# Fitting a nanobody to an FeS cluster biogenesis protein

A phenylalanine sits on a β-strand of this FeS cluster biogenesis domain-containing protein from Halomonas, with leucine and isoleucine side chains nearby. The binder facing it is a 121-residue nanobody. Every structure and every statement about binding below comes from computation, not experiment.

Target sequence: MSENPIEITPAAAAHIKDNGGVVTVRLAPRHGCCGGVASLAIAEPRAPDVPADYANFDLGGIRLFIAHELVGEGLRIDCEGWWKLRRLYVDGAAVQTPRQH

Starting nanobody: QVQLQESGGGLVQPGGSLRLSCAASGRIKSDSHMSWFRQAPGKEREFVAVASGGGGSTFYADSVQGRFTVSRDDAKNTVYLQMNSLKPEDTAVYYCAILQIVSELKLQLYWGQGTQVTVSS

In silico complex, binder last:
């Protein structure tokens, strides 16, 4: 049986700790323009404006805030980019682009 | 593995009350978050309420604040949702969910099968 975990990669964890040790995962209000109905989750290396709207955890020395509606699909918080232009992203919320538009 | 089973759904008149239960089997950590979600026909699943572990903190969606109360009995591995002053808009399948830390950088989410609540005259 497959599990649907919510996880932080070591690379993302390092970046979060370098930027204050707090991360917020929330839905972007934009869906795909090519006929998909997908929510895009984003990760921000800071506390949310309204912490009470989020589940929170202390996880590996990181304060994690997750929007309650995001927990249903499994998520991976990862980091990309190089040097000082590294940034967090969320893997696991797919945008379907099956054909053309 | 954790398995969840909801009960207590049914048909009720507007203004009535129901109490949902969700019994968990398997190992449930005291710091887990036990939540309720609901999905009405033709709508997306939405958050209803959560009972956080460790301190008994609760949080509610605006649409149910003041009418619903979430609680947990850790000795029975059970979370409850007391629903008062029910409205037709509360009609949905109600799901319980448990989210808990399973490793240093990993959380695991578990879902129940759902129980139907219908508020209708």
């Amino acid at each position: 049986m497959s599990e649907n975990p919510i996880e932080i990669t070591p690379a993302a964890a390092a970046h979060i700790k370098d930027n204050g040790g707090v991360v917020t995962v929330r839905l972007a209000p934009r869906h795909g323009c090519c006929g998909g109905v997908a929510s895009l989750a984003i990760a921000e290396p800071r506390a949310p404006d309204v912490p009470a709207d989020y589940a929170n955890f202390d996880l590996g020395g990181i304060r994690l805030f997750i929007a309650h509606e995001l927990v249903g699909e499994g998520l991976r918080i990862d980091c990309e980019g190089w040097w000082k232009l590294r940034r967090l992203y969320v893997d696991g919320a797919a945008v379907q682009t099956p054909r053309q538009h | 593995q954790v398995q969840l089973q909801e009960s207590g759904g049914g048909l009720v008149q507007p203004g009535g009350s129901l109490r949902l239960s969700c019994a968990a089997s398997g190992r449930i950590k005291s710091d887990s978050h036990m939540s309720w979600f609901r999905q009405a026909p033709g709508k997306e699943r939405e958050f209803v309420a959560v009972a956080s572990g460790g301190g008994g903190s609760t949080f509610y969606a605006d649409s149910v604040q003041g009418r619903f109360t979430v609680s947990r009995d850790d000795a029975k591995n059970t979370v409850y949702l007391q629903m008062n002053s029910l409205k037709p808009e509360d009609t949905a399948v109600y799901y319980c969910a448990i989210l808990q830390i399973v490793s240093e950088l990993k959380l695991q989410l578990y879902w129940g099968q759902g129980t139907q609540v219908t508020v209708s005259s």

Numbering runs sequentially along each chain rather than following an antibody scheme. The phenylalanine is target F57, and with I6 and L59 it forms a hydrophobic patch. The nanobody's CDR3 loop covers this patch, while its framework meets target H68, V71 and G72. All edits are to the nanobody, and each candidate is compared with the parent, the best design so far.

## 1. L99Y/L107P

This pair of CDR3 edits is predicted to impair binding severely. In the parent, both leucines touch target I6 and F57, and L107 also forms a backbone hydrogen bond with I6. The candidate has no reliable docked structure. Proline lacks an amide hydrogen and may disrupt that backbone pairing, though the bulkier tyrosine could also contribute.

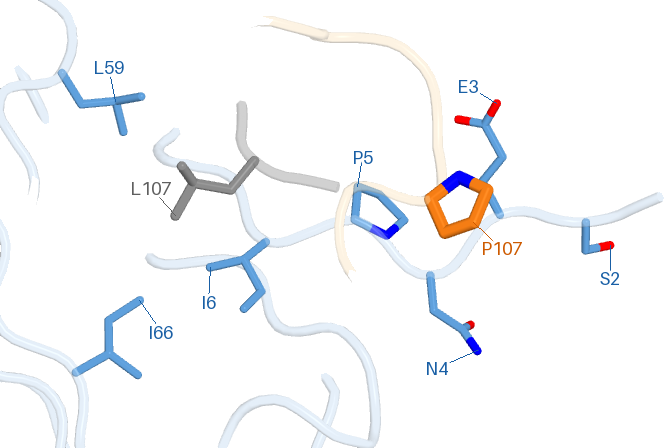
L107P overlaid on the parent's pose near target P5, I6 and L59, with the old side chain gray, the new one orange and target residues blue. In every panel, a dashed line is a polar contact in that particular model; only those that persist from model to model count as bonds in the text.

## 2. I101D/L105S

With I101D/L105S, again in CDR3, computed binding goes down. Aspartate only grazes target L59, which isoleucine rested against. Serine keeps the backbone hydrogen bond to target I8 but loses leucine's packing against I8 and A13. Both edits put small polar groups against nonpolar surface, a likely cause of the decline.

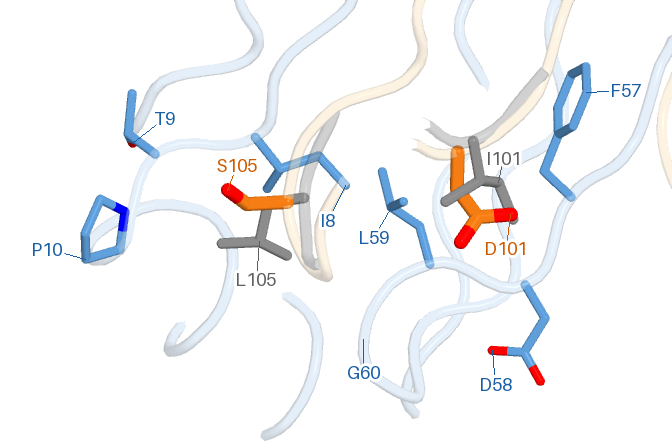
I101D and L105S near target I8, P10, F57 and L59.

## 3. K106H/L107Q

The K106H/L107Q candidate ranks far worse. It cannot be placed reliably on the target. The parent's K106 lies against target P5 and E7, and histidine is shorter and mostly uncharged. Glutamine brings a polar amide to the hydrophobic patch. Either change could be responsible.

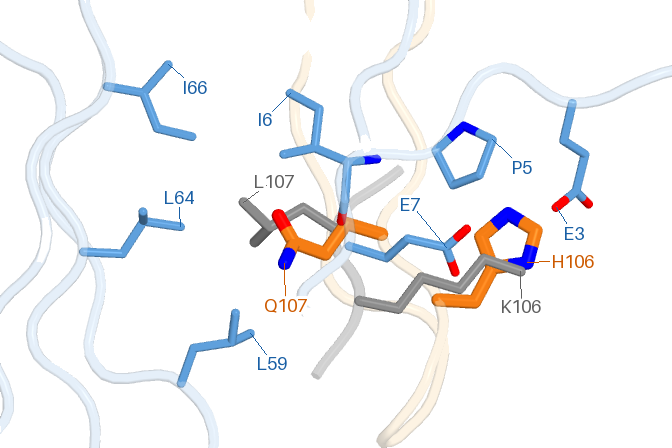
K106H and L107Q overlaid on the parent's pose near target P5, I6, E7 and L59.

## 4. E104G/L107V

Predicted binding is reduced by E104G/L107V. Both CDR3 positions keep their backbone hydrogen bonds, to target G60 and I6 respectively. Glycine, however, gives up the packing against G60, and the shorter valine reaches target F57 and L59 but no longer covers I6. Backbone pairing alone appears insufficient.

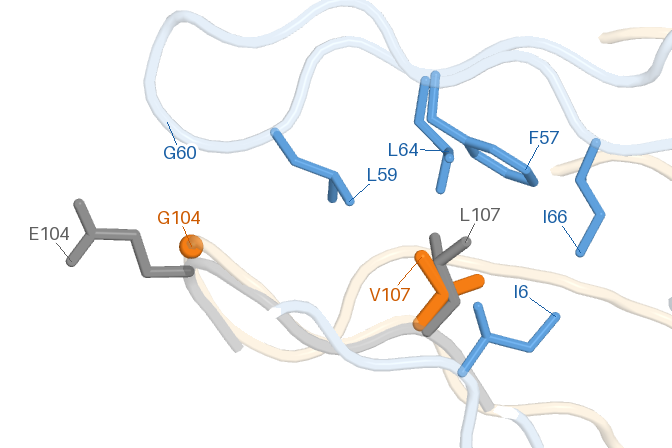
E104G and L107V near target I6, F57, L59 and G60.

## 5. E104D/L109F

By the model, E104D/L109F is less likely to bind than the parent. Aspartate keeps the hydrogen bond to target G60 without packing against it. Phenylalanine, late in CDR3, adds target N4 and I6 to leucine's contacts with V71 and G72, and binder Q108 gains a hydrogen bond to the target S2 backbone. More contacts do not guarantee a better fit.

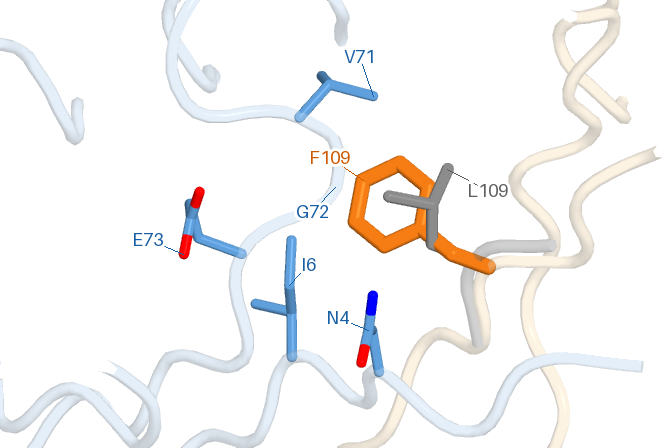
L109F near target N4, I6, V71 and G72.

## 6. S103T/L109F

Combining the CDR3 edits S103T and L109F lowers computed binding. Threonine, like serine, only brushes target L59. F109 again adds I6, while binder L105 shifts from target A13 to P10. Two declines with different partners suggest that the ring suits position 109 poorly, although neither candidate isolates it.

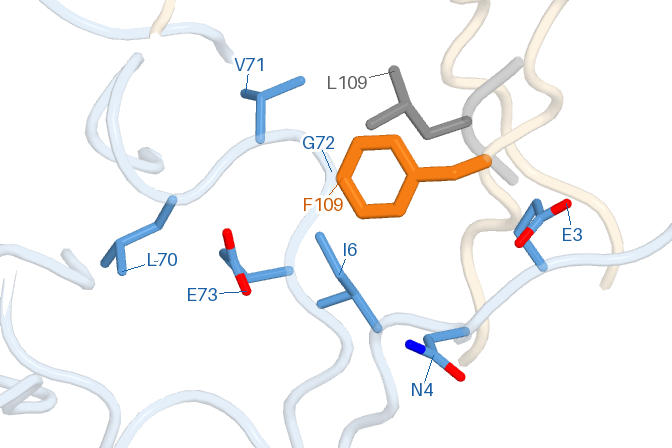
L109F near target I6, V71, G72 and E73.

## 7. S103D/L107F

Predicted binding falls sharply with S103D/L107F. No dependable complex emerges. Aspartate adds a charge near target L59, and phenylalanine may be too bulky for the space that leucine fills among target I6, F57 and L59.

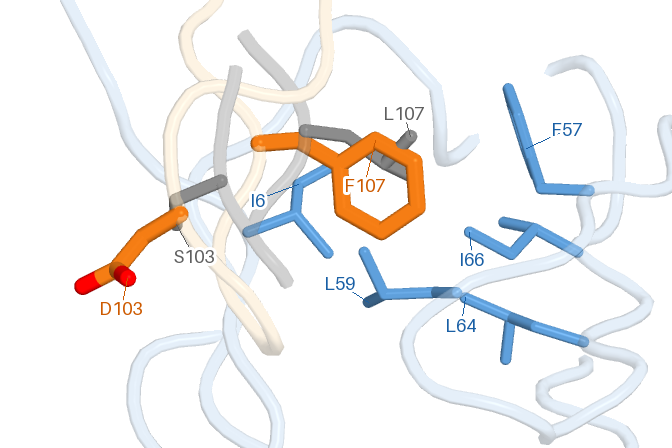
S103D and L107F with target I6, F57, L59 and L64.

## 8. I101V/L107F

This candidate ranks worse than the parent. Valine touches target F57 as well as L59, and F107 extends to target P5 and L64. However, the backbone hydrogen bond from position 107 now goes to target N4 instead of I6, and binder E104 loses its bond to G60. The ring may fit only by displacing the loop.

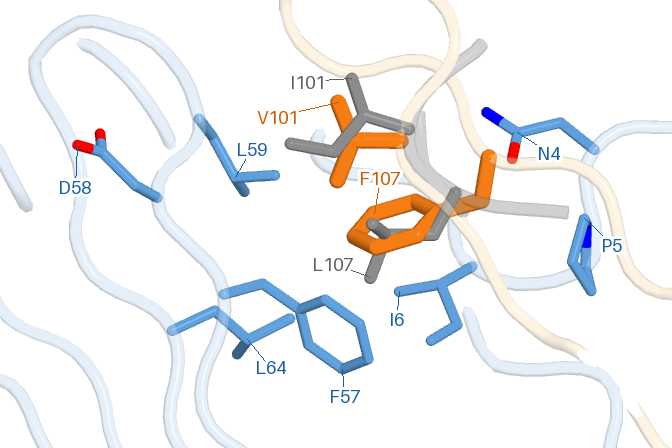
I101V and L107F near target N4, I6, F57, L59 and L64.

## 9. H33L/L105Y

H33L/L105Y is predicted to improve binding. In CDR1, leucine stays against target F57 but gives up histidine's hydrogen bond to the N56 backbone. Y105 retains the backbone bond to target I8 and the packing against I8 and A13, then adds contact with G60 and a hydrogen bond to K17. Tyrosine plausibly suits a nonpolar surface with a polar rim, though the credit is shared between the edits. This candidate becomes the parent.

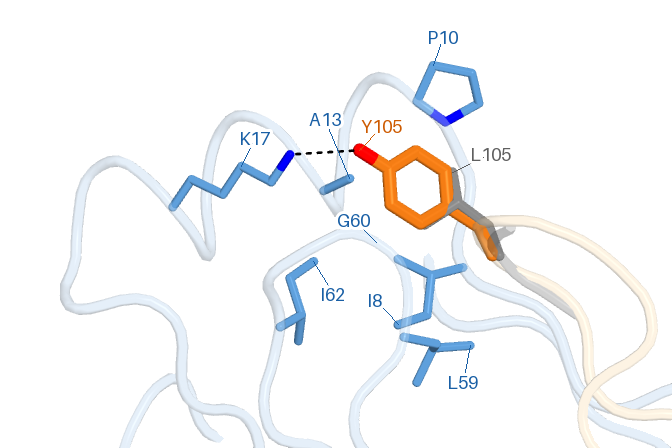
L105Y near target I8, A13, K17 and G60.

## 10. I101P/Y110R

Computed binding goes up with the CDR3 edits I101P/Y110R. Proline touches target F57 and L59, as isoleucine does in the parent, and may stiffen the loop. Y110 has no steady target contact, and arginine only skims E3. Elsewhere, framework R45 gains a salt bridge with target E73 and contact with M1, and binder Y105 reaches target L59. The benefit may therefore be indirect. Both edits are carried into the new parent.

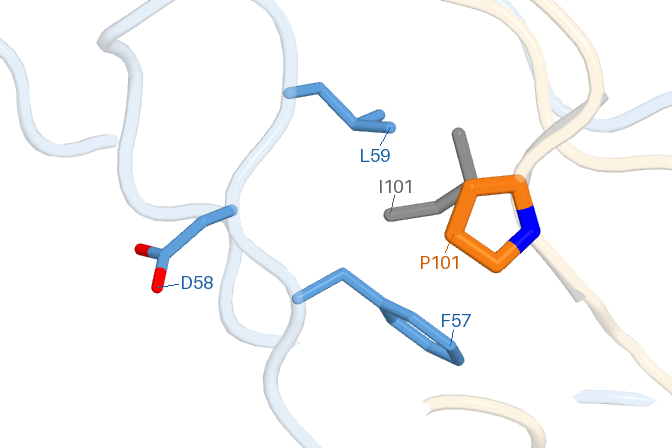
I101P near target F57, D58 and L59.

## 11. K106I/L107P

The model finds K106I/L107P far less likely to bind. It yields no trustworthy complex, as with the earlier proline at 107. Disrupted backbone pairing with target I6 is again plausible, and isoleucine also removes the positive charge beside target E7.

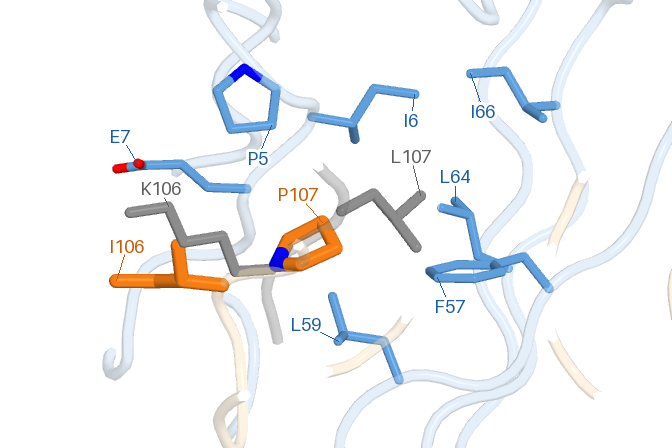
K106I and L107P near target P5, I6, E7 and F57.

## 12. D31A/L107M

Predicted binding is greatly reduced by D31A/L107M. CDR1 position 31 remains at the fringe of target F57, and methionine reproduces all of leucine's contacts. Binder Y105 loses target L59, and framework W111 loses hydrogen bonds to target S2 and E3. Contacts at the edited positions do not explain so large a drop.

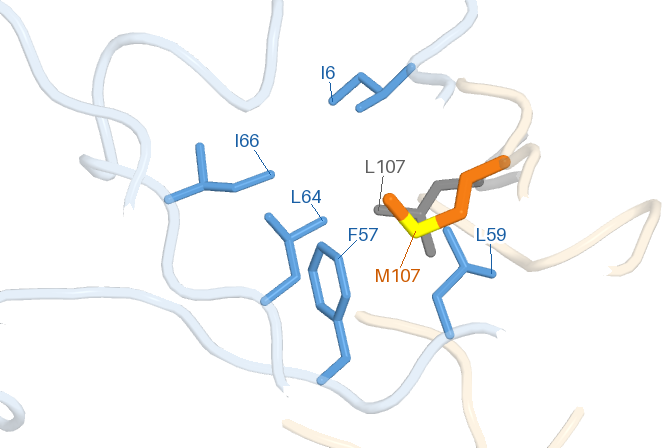
L107M near target I6, F57 and L59.

## 13. L99N/Y105R

With L99N/Y105R, predicted binding is essentially unchanged. Asparagine loses target I6 but still touches F57 and V71, adding a hydrogen bond to the V71 backbone. Arginine gives up target A13, K17, L59 and G60 in exchange for P10 and a further hydrogen bond to the I8 backbone. The new polar bonds may offset the lost packing. The parent is retained.

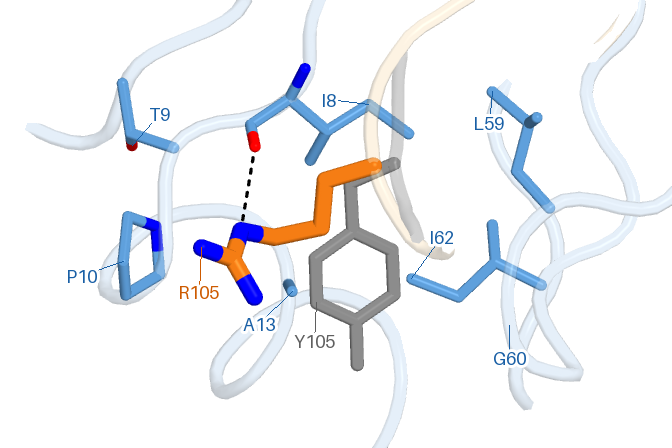
Y105R near target I8, P10, A13 and L59.

## 14. L99M/L107F

The L99M/L107F candidate ranks far below the parent. Its position on the target is unresolved. Both edits keep hydrophobic character but change shape over target I6 and F57, suggesting that this patch needs a close fit as well as nonpolar chemistry.

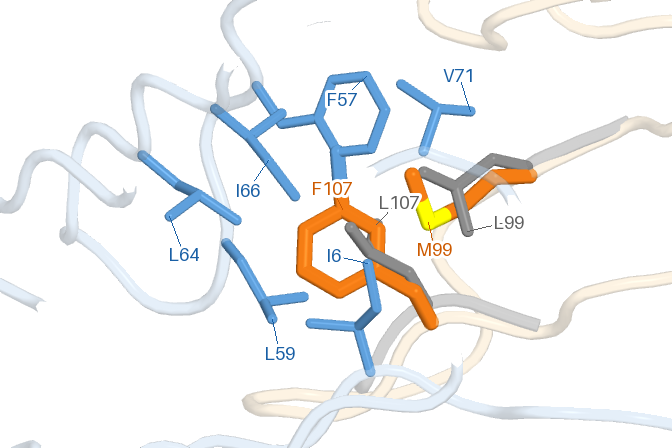
L99M and L107F near target I6, F57, L59 and V71.

## 15. Y105W/L109Y

Computed binding drops steeply with Y105W/L109Y. Tryptophan adds target P10 and I62 but loses G60 and the hydrogen bond to K17. Y109 hydrogen-bonds to the target V71 backbone and leaves E73, while binder R45 loses both M1 and its salt bridge to E73. The larger rings may unsettle both ends of the interface.

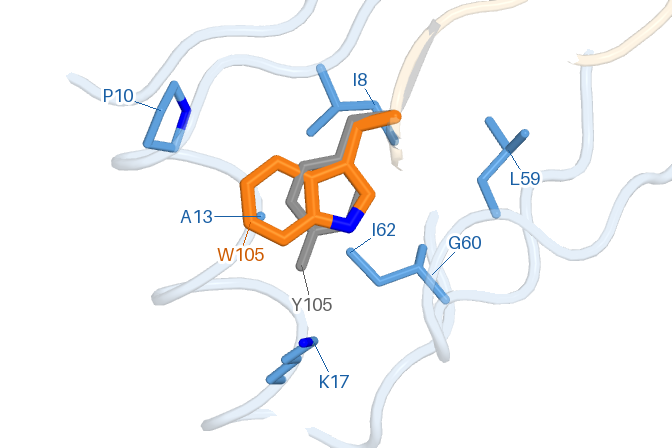
Y105W near target I8, P10, A13, K17 and I62.

## 16. D31S/R110P

D31S/R110P is predicted to impair binding greatly. Serine, like aspartate, scarcely meets target F57, and proline loses arginine's faint contact with E3. In the framework, R45 loses its E73 salt bridge, and both R45 and Y95 leave target M1. Proline may distort the base of CDR3 and shift these contacts indirectly.

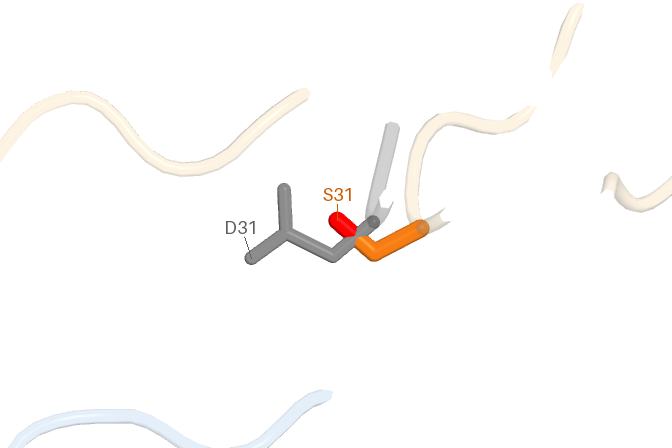
D31S, with no target residue close enough to be drawn.

## 17. L99M/L107A

Binding is much less likely with L99M/L107A, by the model. Methionine keeps target I6 and F57 but loses V71. Alanine retains the backbone bond to I6 without covering its side chain, probably leaving the patch underfilled. Binder CDR2 gains contacts with target A55 and N56, but the R45 salt bridge disappears.

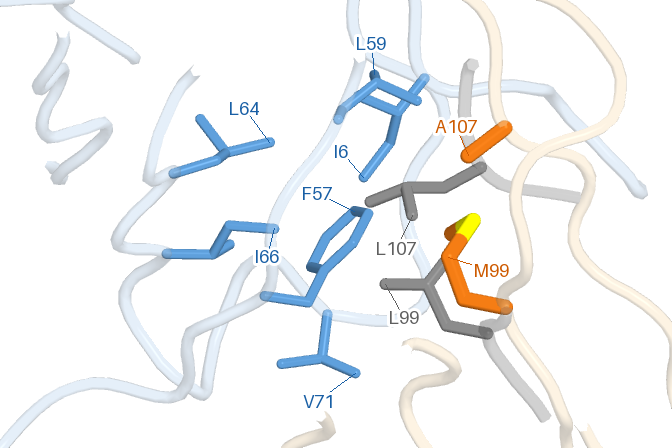
L99M and L107A near target I6, F57, L59 and V71.

## 18. P101V/L109Y

P101V/L109Y ranks far worse than the parent. Valine keeps target L59 but loses F57. Y109 again hydrogen-bonds to the V71 backbone, this time leaving both G72 and E73, and the R45 salt bridge is lost. That loss accompanies both L109Y candidates, suggesting that the ring disturbs this edge of the site.

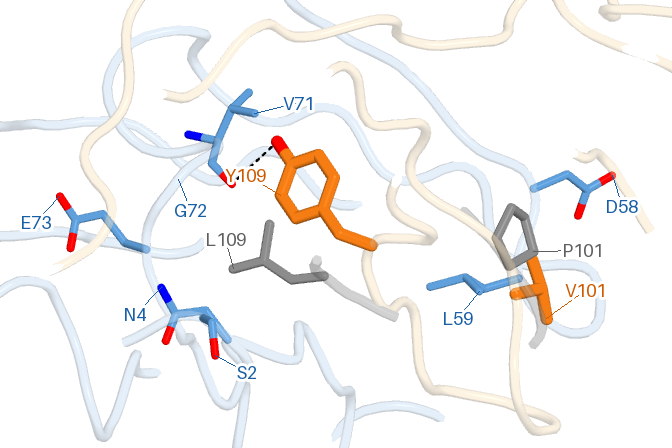
P101V and L109Y near target L59, V71, G72 and E73.

## The best design and what the target favors

The best design is candidate 10, carrying H33L/I101P/L105Y/Y110R. Its predicted binding is far better than that of the starting nanobody, and its interface is modelled with confidence.

Final nanobody: QVQLQESGGGLVQPGGSLRLSCAASGRIKSDSLMSWFRQAPGKEREFVAVASGGGGSTFYADSVQGRFTVSRDDAKNTVYLQMNSLKPEDTAVYYCAILQPVSEYKLQLRWGQGTQVTVSS

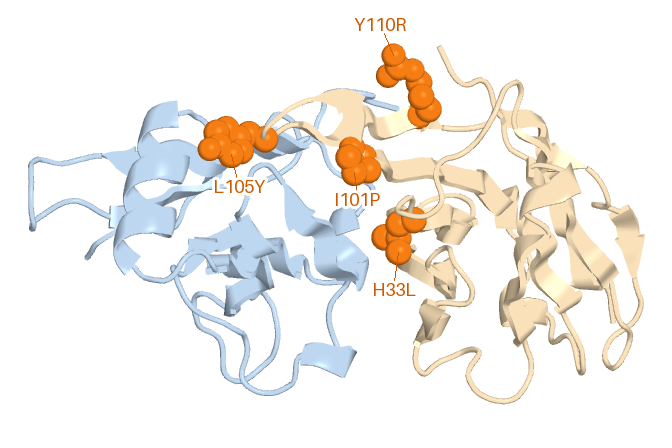
The final complex, with the target pale blue, the nanobody pale orange and side chains that differ from the start shown as orange spheres.

The predictions favor a CDR3 whose backbone pairs with target I6 and I8 through binder positions 107 and 105. Leucine is the choice at 107: every candidate replacing it ranks worse, although each carries a second edit. Binder L33, L99 and P101 complete the nonpolar cover over target F57, and K106 lies beside target P5 and E7.

Position 105 favors a long side chain with a polar tip. Tyrosine packs against the target and reaches K17, while arginine is tolerated alongside L99N. At the other end, the predictions favor leucine at 109 and arginine at 110, with framework R45 paired to target E73 and Y95 and W111 against target M1. Binder F37, F47, V50 and F59 cover the target surface from H68 to G72.

The changes to avoid, judging from these paired edits, are any replacement of L107, aromatic rings at 109, proline at 110, and small polar residues at 101 and 105. The predictions favor preserving the backbone pairing and framework contacts over gaining contacts through bulk.